# Mutating a minibinder against polynucleotide kinase/phosphatase

The target is polynucleotide kinase/phosphatase from Straboviridae.

Target sequence: MNLKQPSNKLRMITHMHSSNDQALSKSKVIFLDIDGVLNSQRSCFNDDLSTYCRFGYIGTNELARFHKLLEDTNAKVVLISSWANPRDKNRESEIAEVLNIEVYDTIASTGGGRQRGYHVMDYVNEHNLEHWVVIEDSIQHYVYEMDYHFVNVNGLIGLTHYDCELAKNILE

Starting binder: MVREELKKMLLKYLDDLEERYDKGDKDDPSSDKESEELVKTLIYLLRNGIGDDDELIDIMKRILKAR

Predicted starting complex, target first:
Amino acid sequence: MNLKQPSNKLRMITHMHSSNDQALSKSKVIFLDIDGVLNSQRSCFNDDLSTYCRFGYIGTNELARFHKLLEDTNAKVVLISSWANPRDKNRESEIAEVLNIEVYDTIASTGGGRQRGYHVMDYVNEHNLEHWVVIEDSIQHYVYEMDYHFVNVNGLIGLTHYDCELAKNILE
Amino acid sequence: MVREELKKMLLKYLDDLEERYDKGDKDDPSSDKESEELVKTLIYLLRNGIGDDDELIDIMKRILKAR
Repeated sequence: MNLKQPSNKLRMITHMHSSNDQALSKSKVIFLDIDGVLNSQRSCFNDDLSTYCRFGYIGTNELARFHKLLEDTNAKVVLISSWANPRDKNRESEIAEVLNIEVYDTIASTGGGRQRGYHVMDYVNEHNLEHWVVIEDSIQHYVYEMDYHFVNVNGLIGLTHYDCELAKNILE
Repeated sequence: MVREELKKMLLKYLDDLEERYDKGDKDDPSSDKESEELVKTLIYLLRNGIGDDDELIDIMKRILKAR
């Protein structure tokens, strides 16, 4: 190994030794994008279907479907959204509050395209995740290593009941 | 009047799309990139009150033809 990896591996090893990290590999994990998933072109277009916070619109129906998904699965949420920044835990807490969900972690959403997908796979591999799904509205974030762990939401309408059923099946 | 009718038509189109998705039909033509861009364009113009009525009607017609 070269010098570029030892500090990163040491930080990850130290982090993985917490009892919560070992439990994570057995937990159900949802990697969640927000724009185009928990809001949509439709919900932003029709004021009766959304509310607004400082990060953007929140689709009332999309969020209710996501709450039901969390209730059905007890999944932990890892944010992969431009609303969030992995270095800003106060912002993560504010997002959790406005969505009325628990957020377990945040990872980088930067780089666009396939970089977001590689950030997810790094997290999956570092935590040895067994039950996980990515919920995103853009297929450009898909990478081959995700296999069939990707629910492609249509950003025109946002998260549907069908998308939630797909996610539940993947998380099994 | 025209804009309100187009808004109703567009919301109906999107509701119909969701209904098809809830029935498990995700391989429909509305995932066409051109159709998606037309919908986004029409929403933008309607929300901001820009464009003339003939332009908006033409966009809606193209959305429906792509269906």

All structures and binding outcomes here are computed predictions, not measurements.

1. The first mutant is Leu14Ala/Asp22Gln/Lys40Ala/Ile43His. On the binder's first helix, Leu14 lies against target Arg42, Leu156 and Ile157, and Asp22 hydrogen-bonds to the backbone of target His161. On its second, Lys40 and Ile43 meet target Gln41, with Ile43 also reaching target Phe45. Predicted binding is far weaker, so the starting design remains the baseline. The model cannot place the mutant reliably. Losing two hydrophobic side chains is a plausible cause, though the mutations cannot be judged separately here.

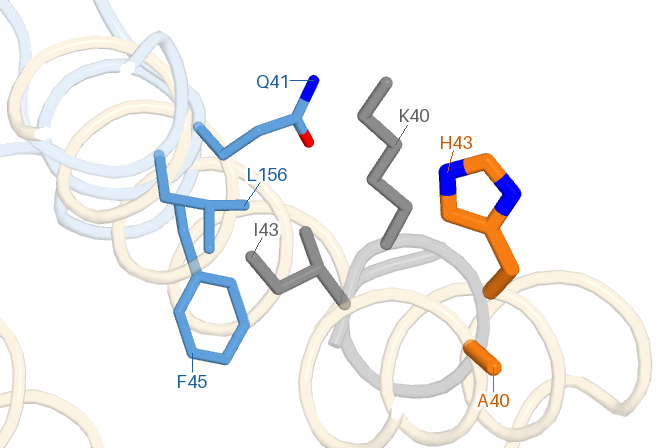
Ile43His and Lys40Ala overlaid on the baseline pose, with old side chains gray, new ones orange, and target Gln41, Phe45 and Leu156 blue. Only one of the repeated predictions is pictured each time, with dashes for its possible hydrogen bonds; the description keeps to bonds found in a majority of the models.

2. Leu14Val alone shortens the side chain that spans target Arg42, Leu156 and Ile157. By the model, this mutant is much less likely to bind, and no convincing complex emerges. Valine is still hydrophobic, so the trouble probably lies in its shorter reach or its branching next to the helix backbone.

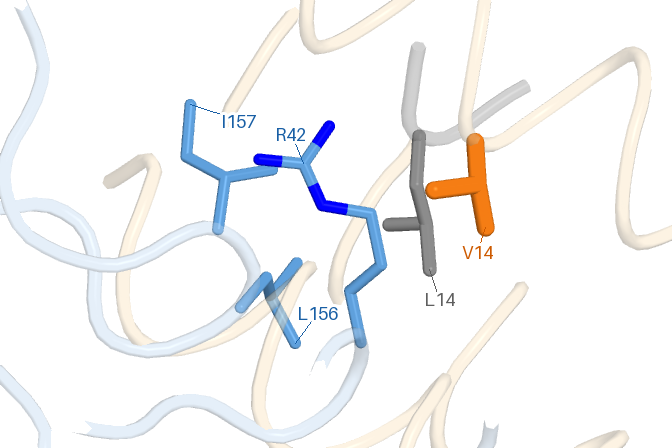
Leu14Val overlaid on the baseline pose, beside target Arg42, Leu156 and Ile157.

3. Leu14Ile offers the same three target residues a side chain of equal size but different shape. It is expected to hurt, though less than valine. Ile14 keeps target Arg42 and Ile157 but misses Leu156, and binder Lys26 loses its polar links to target Asn152 and Asp163. Shape seems to matter here as well as volume.

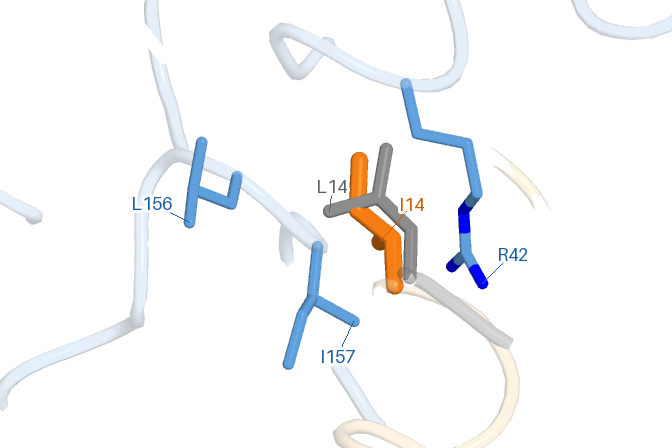
Leu14Ile with target Arg42, Leu156 and Ile157.

4. Asp22Asn removes the charge from the first-helix residue that bonds to the backbone of target His161. Predicted binding is stronger, and this becomes the baseline. Asn22 keeps the hydrogen bond and adds contact with target Thr160, while binder Leu17 reaches target Leu156. Some contacts lapse, including the salt bridge from binder Glu18 to target Arg42. A neutral amide may be easier to bury here than a carboxylate.

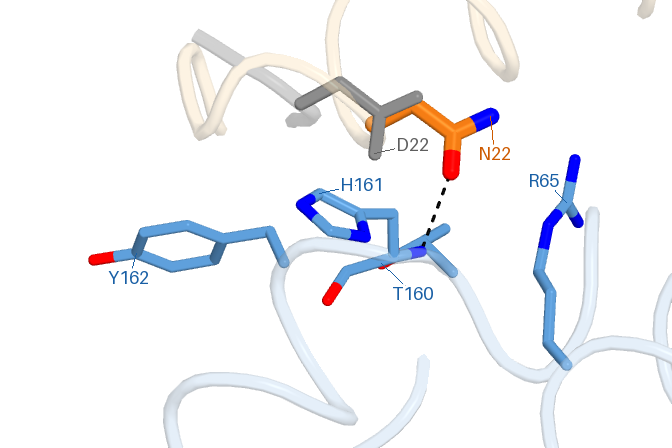
Asp22Asn among target Arg65, Thr160, His161 and Tyr162.

5. Leu46Ser puts a small polar residue on the second helix, where the leucine now only grazes target Phe45. The mutation is expected to hurt badly. Ser46 finds no lasting partner, and the helix's contacts shift, with binder Val39 leaving target Leu156 and binder Lys40 leaving target Gln41. The leucine may do more to position the binder's helices than to grip the target.

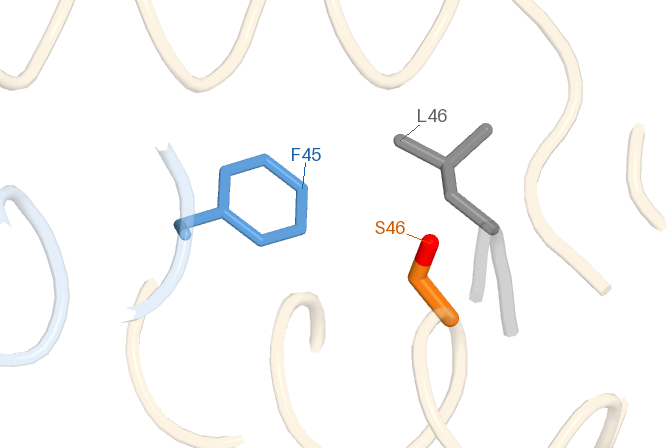
Leu46Ser near target Phe45.

6. Glu18Asp shortens a first-helix acid that rests against target Arg42 and Ile157 and pairs with target Arg65. Predicted binding is essentially unchanged, and the baseline keeps glutamate. Asp18 retains the packing and forms salt bridges to both arginines, which suggests that either acid can serve this positive patch.

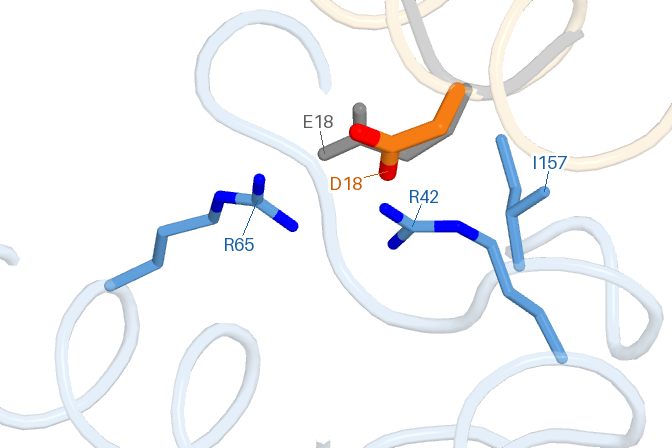
Glu18Asp facing target Arg42, Arg65 and Ile157.

7. Next is Tyr21Gln/Asp32Arg/Glu36Met/Ala66Thr. Binder Tyr21, on the first helix, covers target Asn154 and Ile157. On the second, Asp32 brushes target Asn154 and Glu36 lies against target Leu156, while Ala66 on the third has no regular partner. The mutant is more likely to bind, by the model, and all four mutations enter the baseline. Gln21 hydrogen-bonds to target Thr160 and touches Tyr162, Arg32 bonds to the backbone of target Val153, and Met36 extends across target Gln41, Gly155 and Leu156. Thr66 stays uninvolved, and binder Asn22 loses its contacts. Methionine plausibly suits a leucine neighbour better than glutamate does, but no single mutation can take the credit.

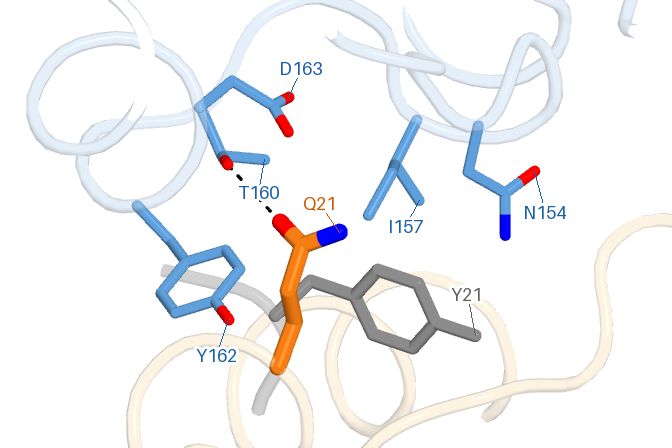
Tyr21Gln with target Asn154, Ile157, Thr160, Tyr162 and Asp163.

8. Leu11Val/Leu14Ile/Leu46Lys/Arg47Lys alters both contacting helices. Binder Leu11 and Leu46 touch target Phe45, binder Leu14 spans target Arg42, Leu156 and Ile157, and binder Arg47 bonds to the backbone of target Cys44. Predicted binding is much weaker, with no dependable bound structure. Leu14Ile was already unfavourable alone, and disturbing the hydrophobic cover over target Phe45 probably compounds it.

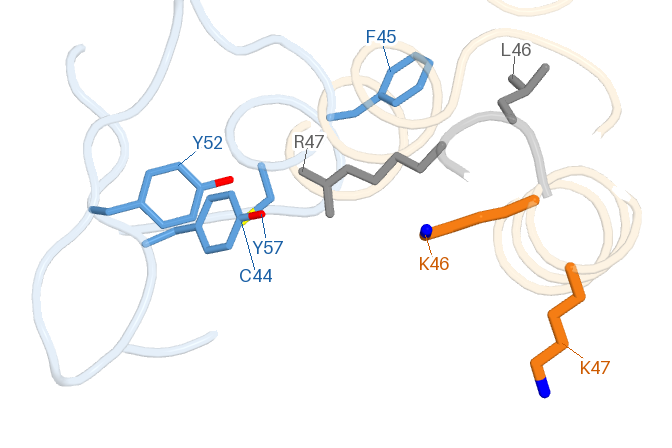
Arg47Lys and Leu46Lys overlaid on the baseline pose, near target Cys44, Phe45, Tyr52 and Tyr57.

9. Asp15Glu/Asp27Leu/Arg32Glu/Ile43Lys follows. Binder Asp15 forms a salt bridge with target Arg42, and Asp27, in the binder's loop, skims target Asn154. Binder Arg32 engages target Val153 and Asn154, and binder Ile43 sits against target Gln41 and Phe45. The combination is expected to hurt. Glu15 loses the salt bridge, Leu27 makes no lasting contact, and Glu32 loses the backbone bond. Lys43 still touches target Phe45 and now hydrogen-bonds to Gln41, but the new polar contacts apparently do not repay the losses.

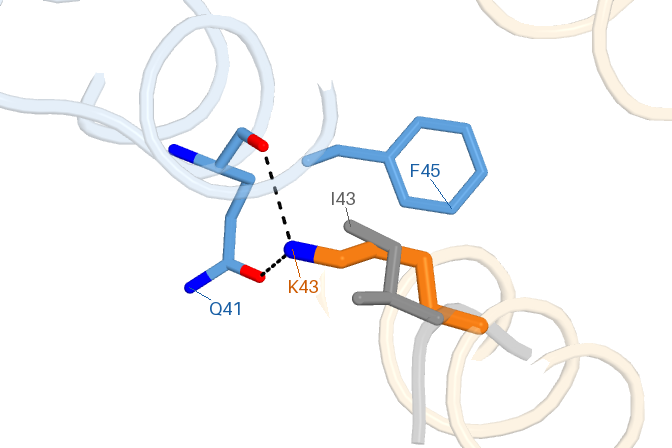
Ile43Lys against target Gln41 and Phe45.

10. Lys7Arg changes a residue early in the first helix that leans on target Phe45. Predicted binding is about the same, so lysine stays. Arg7 touches the same ring, presumably because both side chains offer a long aliphatic stem.

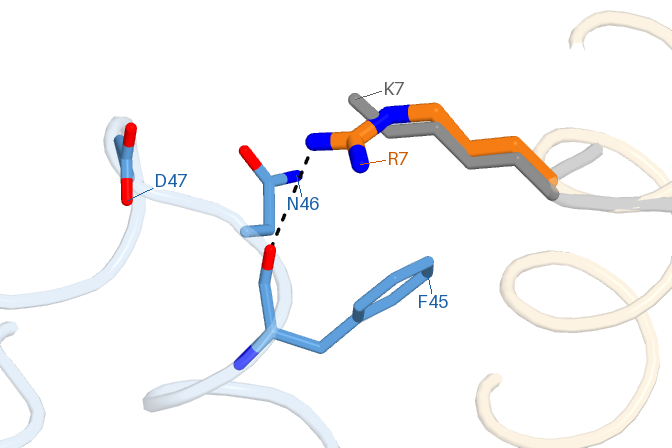
Lys7Arg beside target Phe45, Asn46 and Asp47.

11. Ile43Thr keeps the branching of the residue that meets target Gln41 and Phe45, but makes it smaller and more polar. By the model, this mutant is far less likely to bind, and its placement is uncertain. The likely cause is lost hydrophobic surface against the phenyl ring.

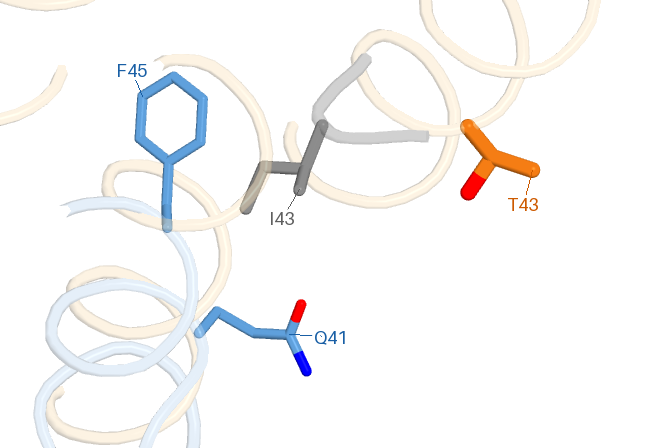
Ile43Thr overlaid on the baseline pose, with target Gln41 and Phe45.

12. The next mutant is Leu17Val/Pro29Asn/Ser35Ala/Arg47Asn. Binder Leu17 contacts target Leu156 and Ile157. Along the binder's second helix, Pro29 has no stable target contact, Ser35 just reaches target Leu156, and Arg47 bonds to the backbone of target Cys44. Predicted binding is weaker. Val17 only skims the target, Asn29 and Ala35 make no lasting contact, and Asn47 trades the hydrogen bond for contact with target Phe45. Shorter reach at 17 or 47 could explain it, though neither is isolated.

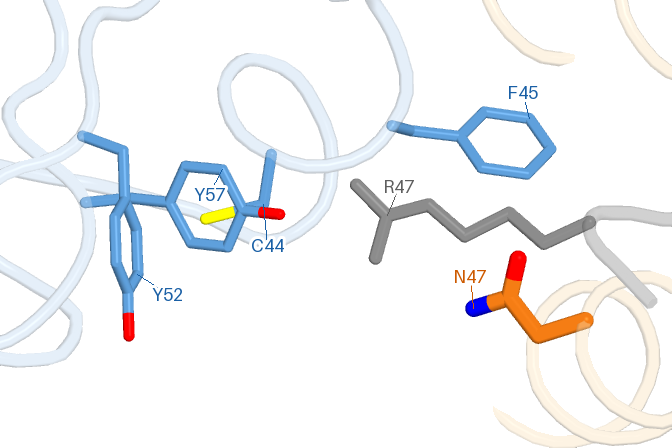
Arg47Asn near target Cys44, Phe45, Tyr52 and Tyr57.

13. Arg32Ile replaces the side chain that bonds to the backbone of target Val153 and lies along target Asn154. It is expected to make little difference, and arginine is retained. Ile32 keeps only the packing, while binder Lys26 regains its links to target Asn152 and Asp163. Either the arginine's hydrogen bond is worth little or the lysine compensates.

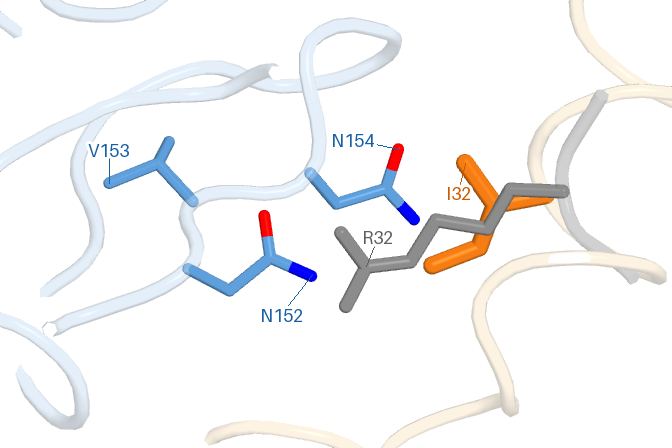
Arg32Ile alongside target Asn152, Val153 and Asn154.

14. Ile43His, part of the first mutant, now appears alone, replacing the isoleucine against target Gln41 and Phe45. Predicted binding is far weaker, and the model settles on no reliable complex. A rigid polar ring is probably a poor fit. The lysine in mutant 9 may have coped better because its flexible hydrocarbon stem can still lie against target Phe45.

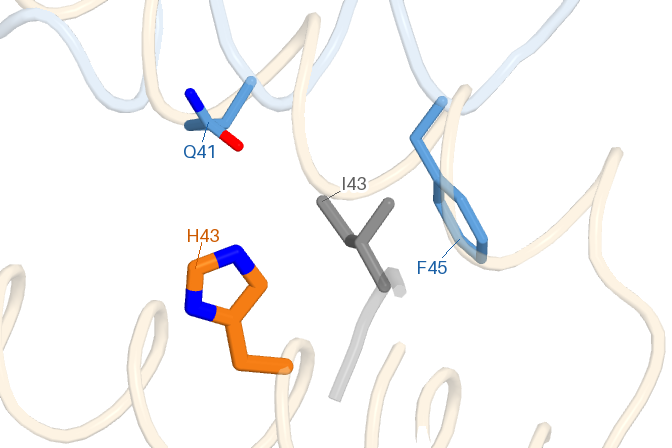
Ile43His overlaid on the baseline pose, beside target Gln41 and Phe45.

15. Glu18Gln/Gln21Ile/Met36Gln/Val39Ser again spans two helices. Binder Glu18 pairs with target Arg42 and Arg65, binder Gln21 hydrogen-bonds to target Thr160, and binder Met36 and Val39 both touch target Leu156. The mutant is much less likely to bind, by the model, and leaves no trustworthy structure to inspect. Neutralising the acid and putting polar groups beside the target leucine could both contribute.

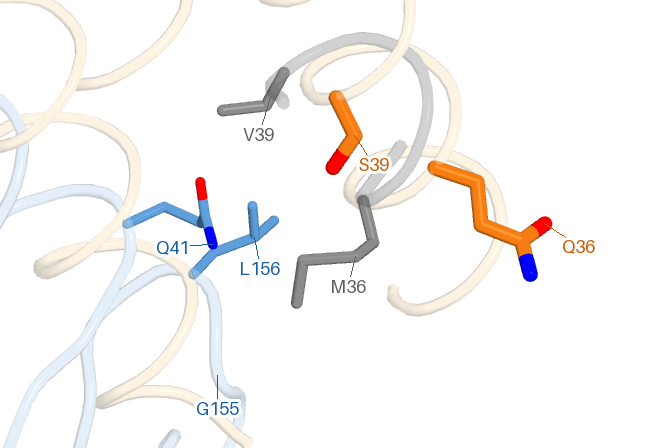
Met36Gln and Val39Ser overlaid on the baseline pose, with target Gln41, Gly155 and Leu156.

16. Leu14Met puts an unbranched chain where leucine meets target Arg42, Leu156 and Ile157. Predicted binding holds roughly level, and leucine stays. Met14 contacts target Gln41 and Arg42 and leaves the two hydrophobic residues. Lost contact with target Leu156 therefore cannot alone explain the isoleucine result. Branching at the beta carbon, shared by valine and isoleucine, is the likelier problem.

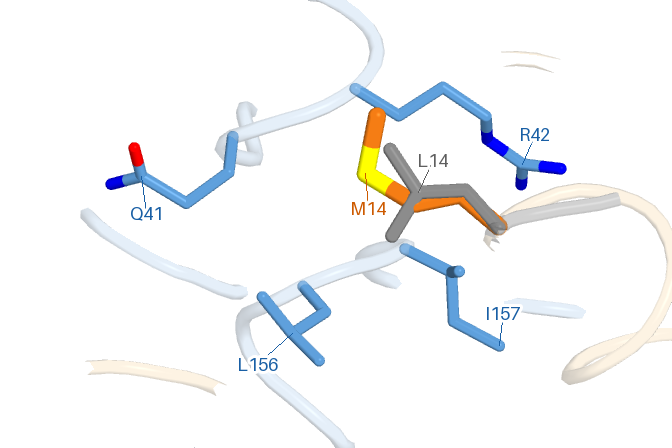
Leu14Met among target Gln41, Arg42, Leu156 and Ile157.

17. Asp27Met replaces the loop acid that lightly touches target Asn154. It is expected to help, and joins the baseline. Met27 itself only brushes target Asn154 and Leu156, which hardly explains the gain. The effect may be indirect, since binder Gln21 adds a hydrogen bond to target Asp163 and binder Lys26 settles against target Tyr162.

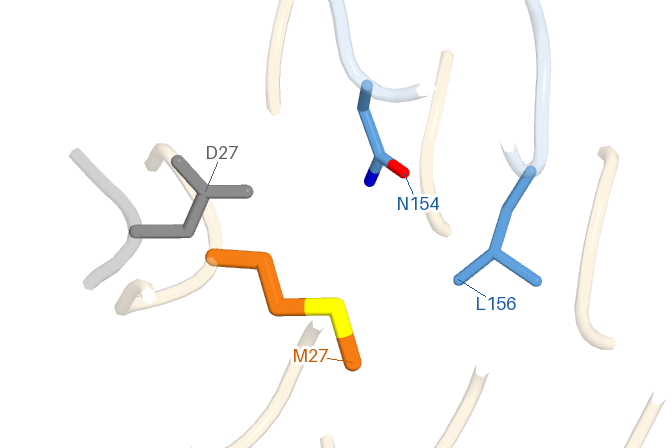
Asp27Met near target Asn154 and Leu156.

18. Lys7Arg returns on the new baseline, where the lysine still rests on target Phe45. Predicted binding again scarcely moves, and the mutation is not kept. Arg7 preserves the contact, so the two basic residues appear interchangeable here.

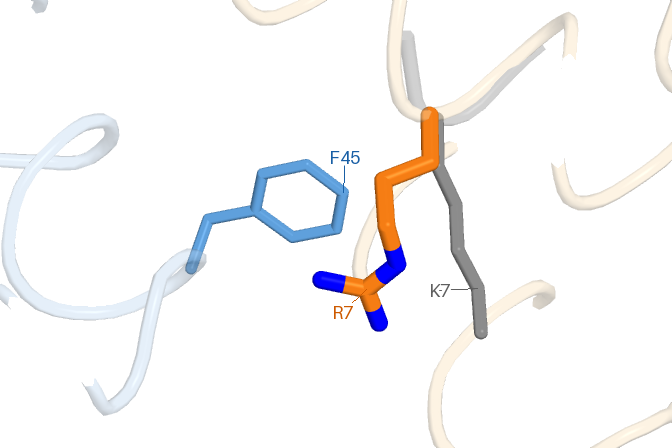
Lys7Arg next to target Phe45.

19. Leu17Tyr enlarges a first-helix residue that nestles against target Leu156 and Ile157. Predicted binding is much weaker. Tyr17 keeps target Ile157 and gains a hydrogen bond to target Asn154 but leaves Leu156, and binder Met36 loses target Gln41. The ring is probably too bulky to reproduce leucine's fit, and the added bond does not seem to compensate.

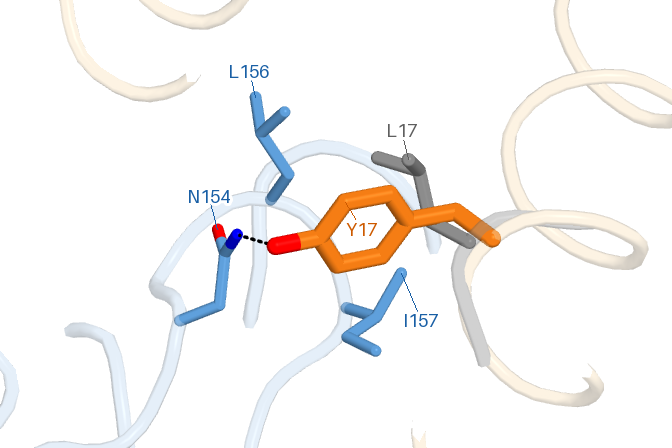
Leu17Tyr with target Asn154, Leu156 and Ile157.

The best design is mutant 17, which carries Tyr21Gln/Asp22Asn/Asp27Met/Asp32Arg/Glu36Met/Ala66Thr relative to the start. Its predicted binding is far stronger than the starting binder's, and its interface is modelled with confidence.

Final binder: MVREELKKMLLKYLDDLEERQNKGDKMDPSSRKESMELVKTLIYLLRNGIGDDDELIDIMKRILKTR

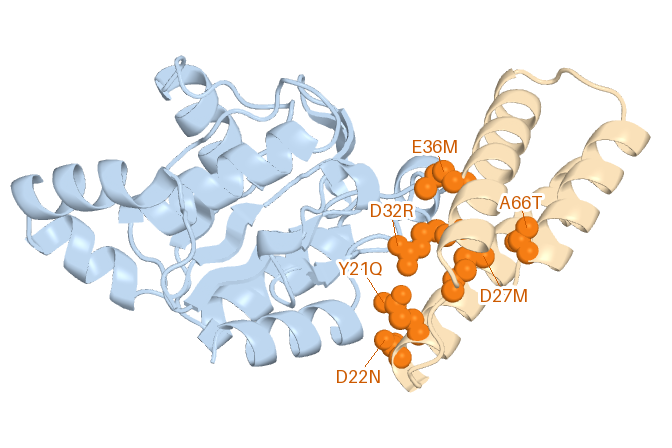
The final complex, with the target pale blue, the binder pale orange, and side chains that differ from the start as orange spheres.

The predictions favour a binder that covers two hydrophobic features of this target. Target Phe45 is surrounded by binder Leu10, Leu11, Ile43 and Leu46, with lysine or arginine at 7. Target Leu156 and Ile157 take binder Leu14 and Leu17, with binder Met36 and Val39 also closing on the target leucine. These sites appear to need aliphatic side chains of suitable shape, such as leucine or methionine at 14.

Around that core, the favoured designs keep binder Asp15 and either acid at 18 facing the patch formed by target Arg42 and Arg65, and binder Arg47 reaching the backbone of target Cys44. Binder Gln21 bonds to target Thr160 and Asp163, although its benefit, like that of Met36, is seen only in combination. Asparagine at 22 and methionine at 27 are each preferred to aspartate, while 32 accepts arginine or isoleucine.

The predictions argue against beta-branched residues at 14, tyrosine at 17, threonine or histidine at 43, and serine at 46. An extra hydrogen bond should not be expected to make up for disturbed hydrophobic packing.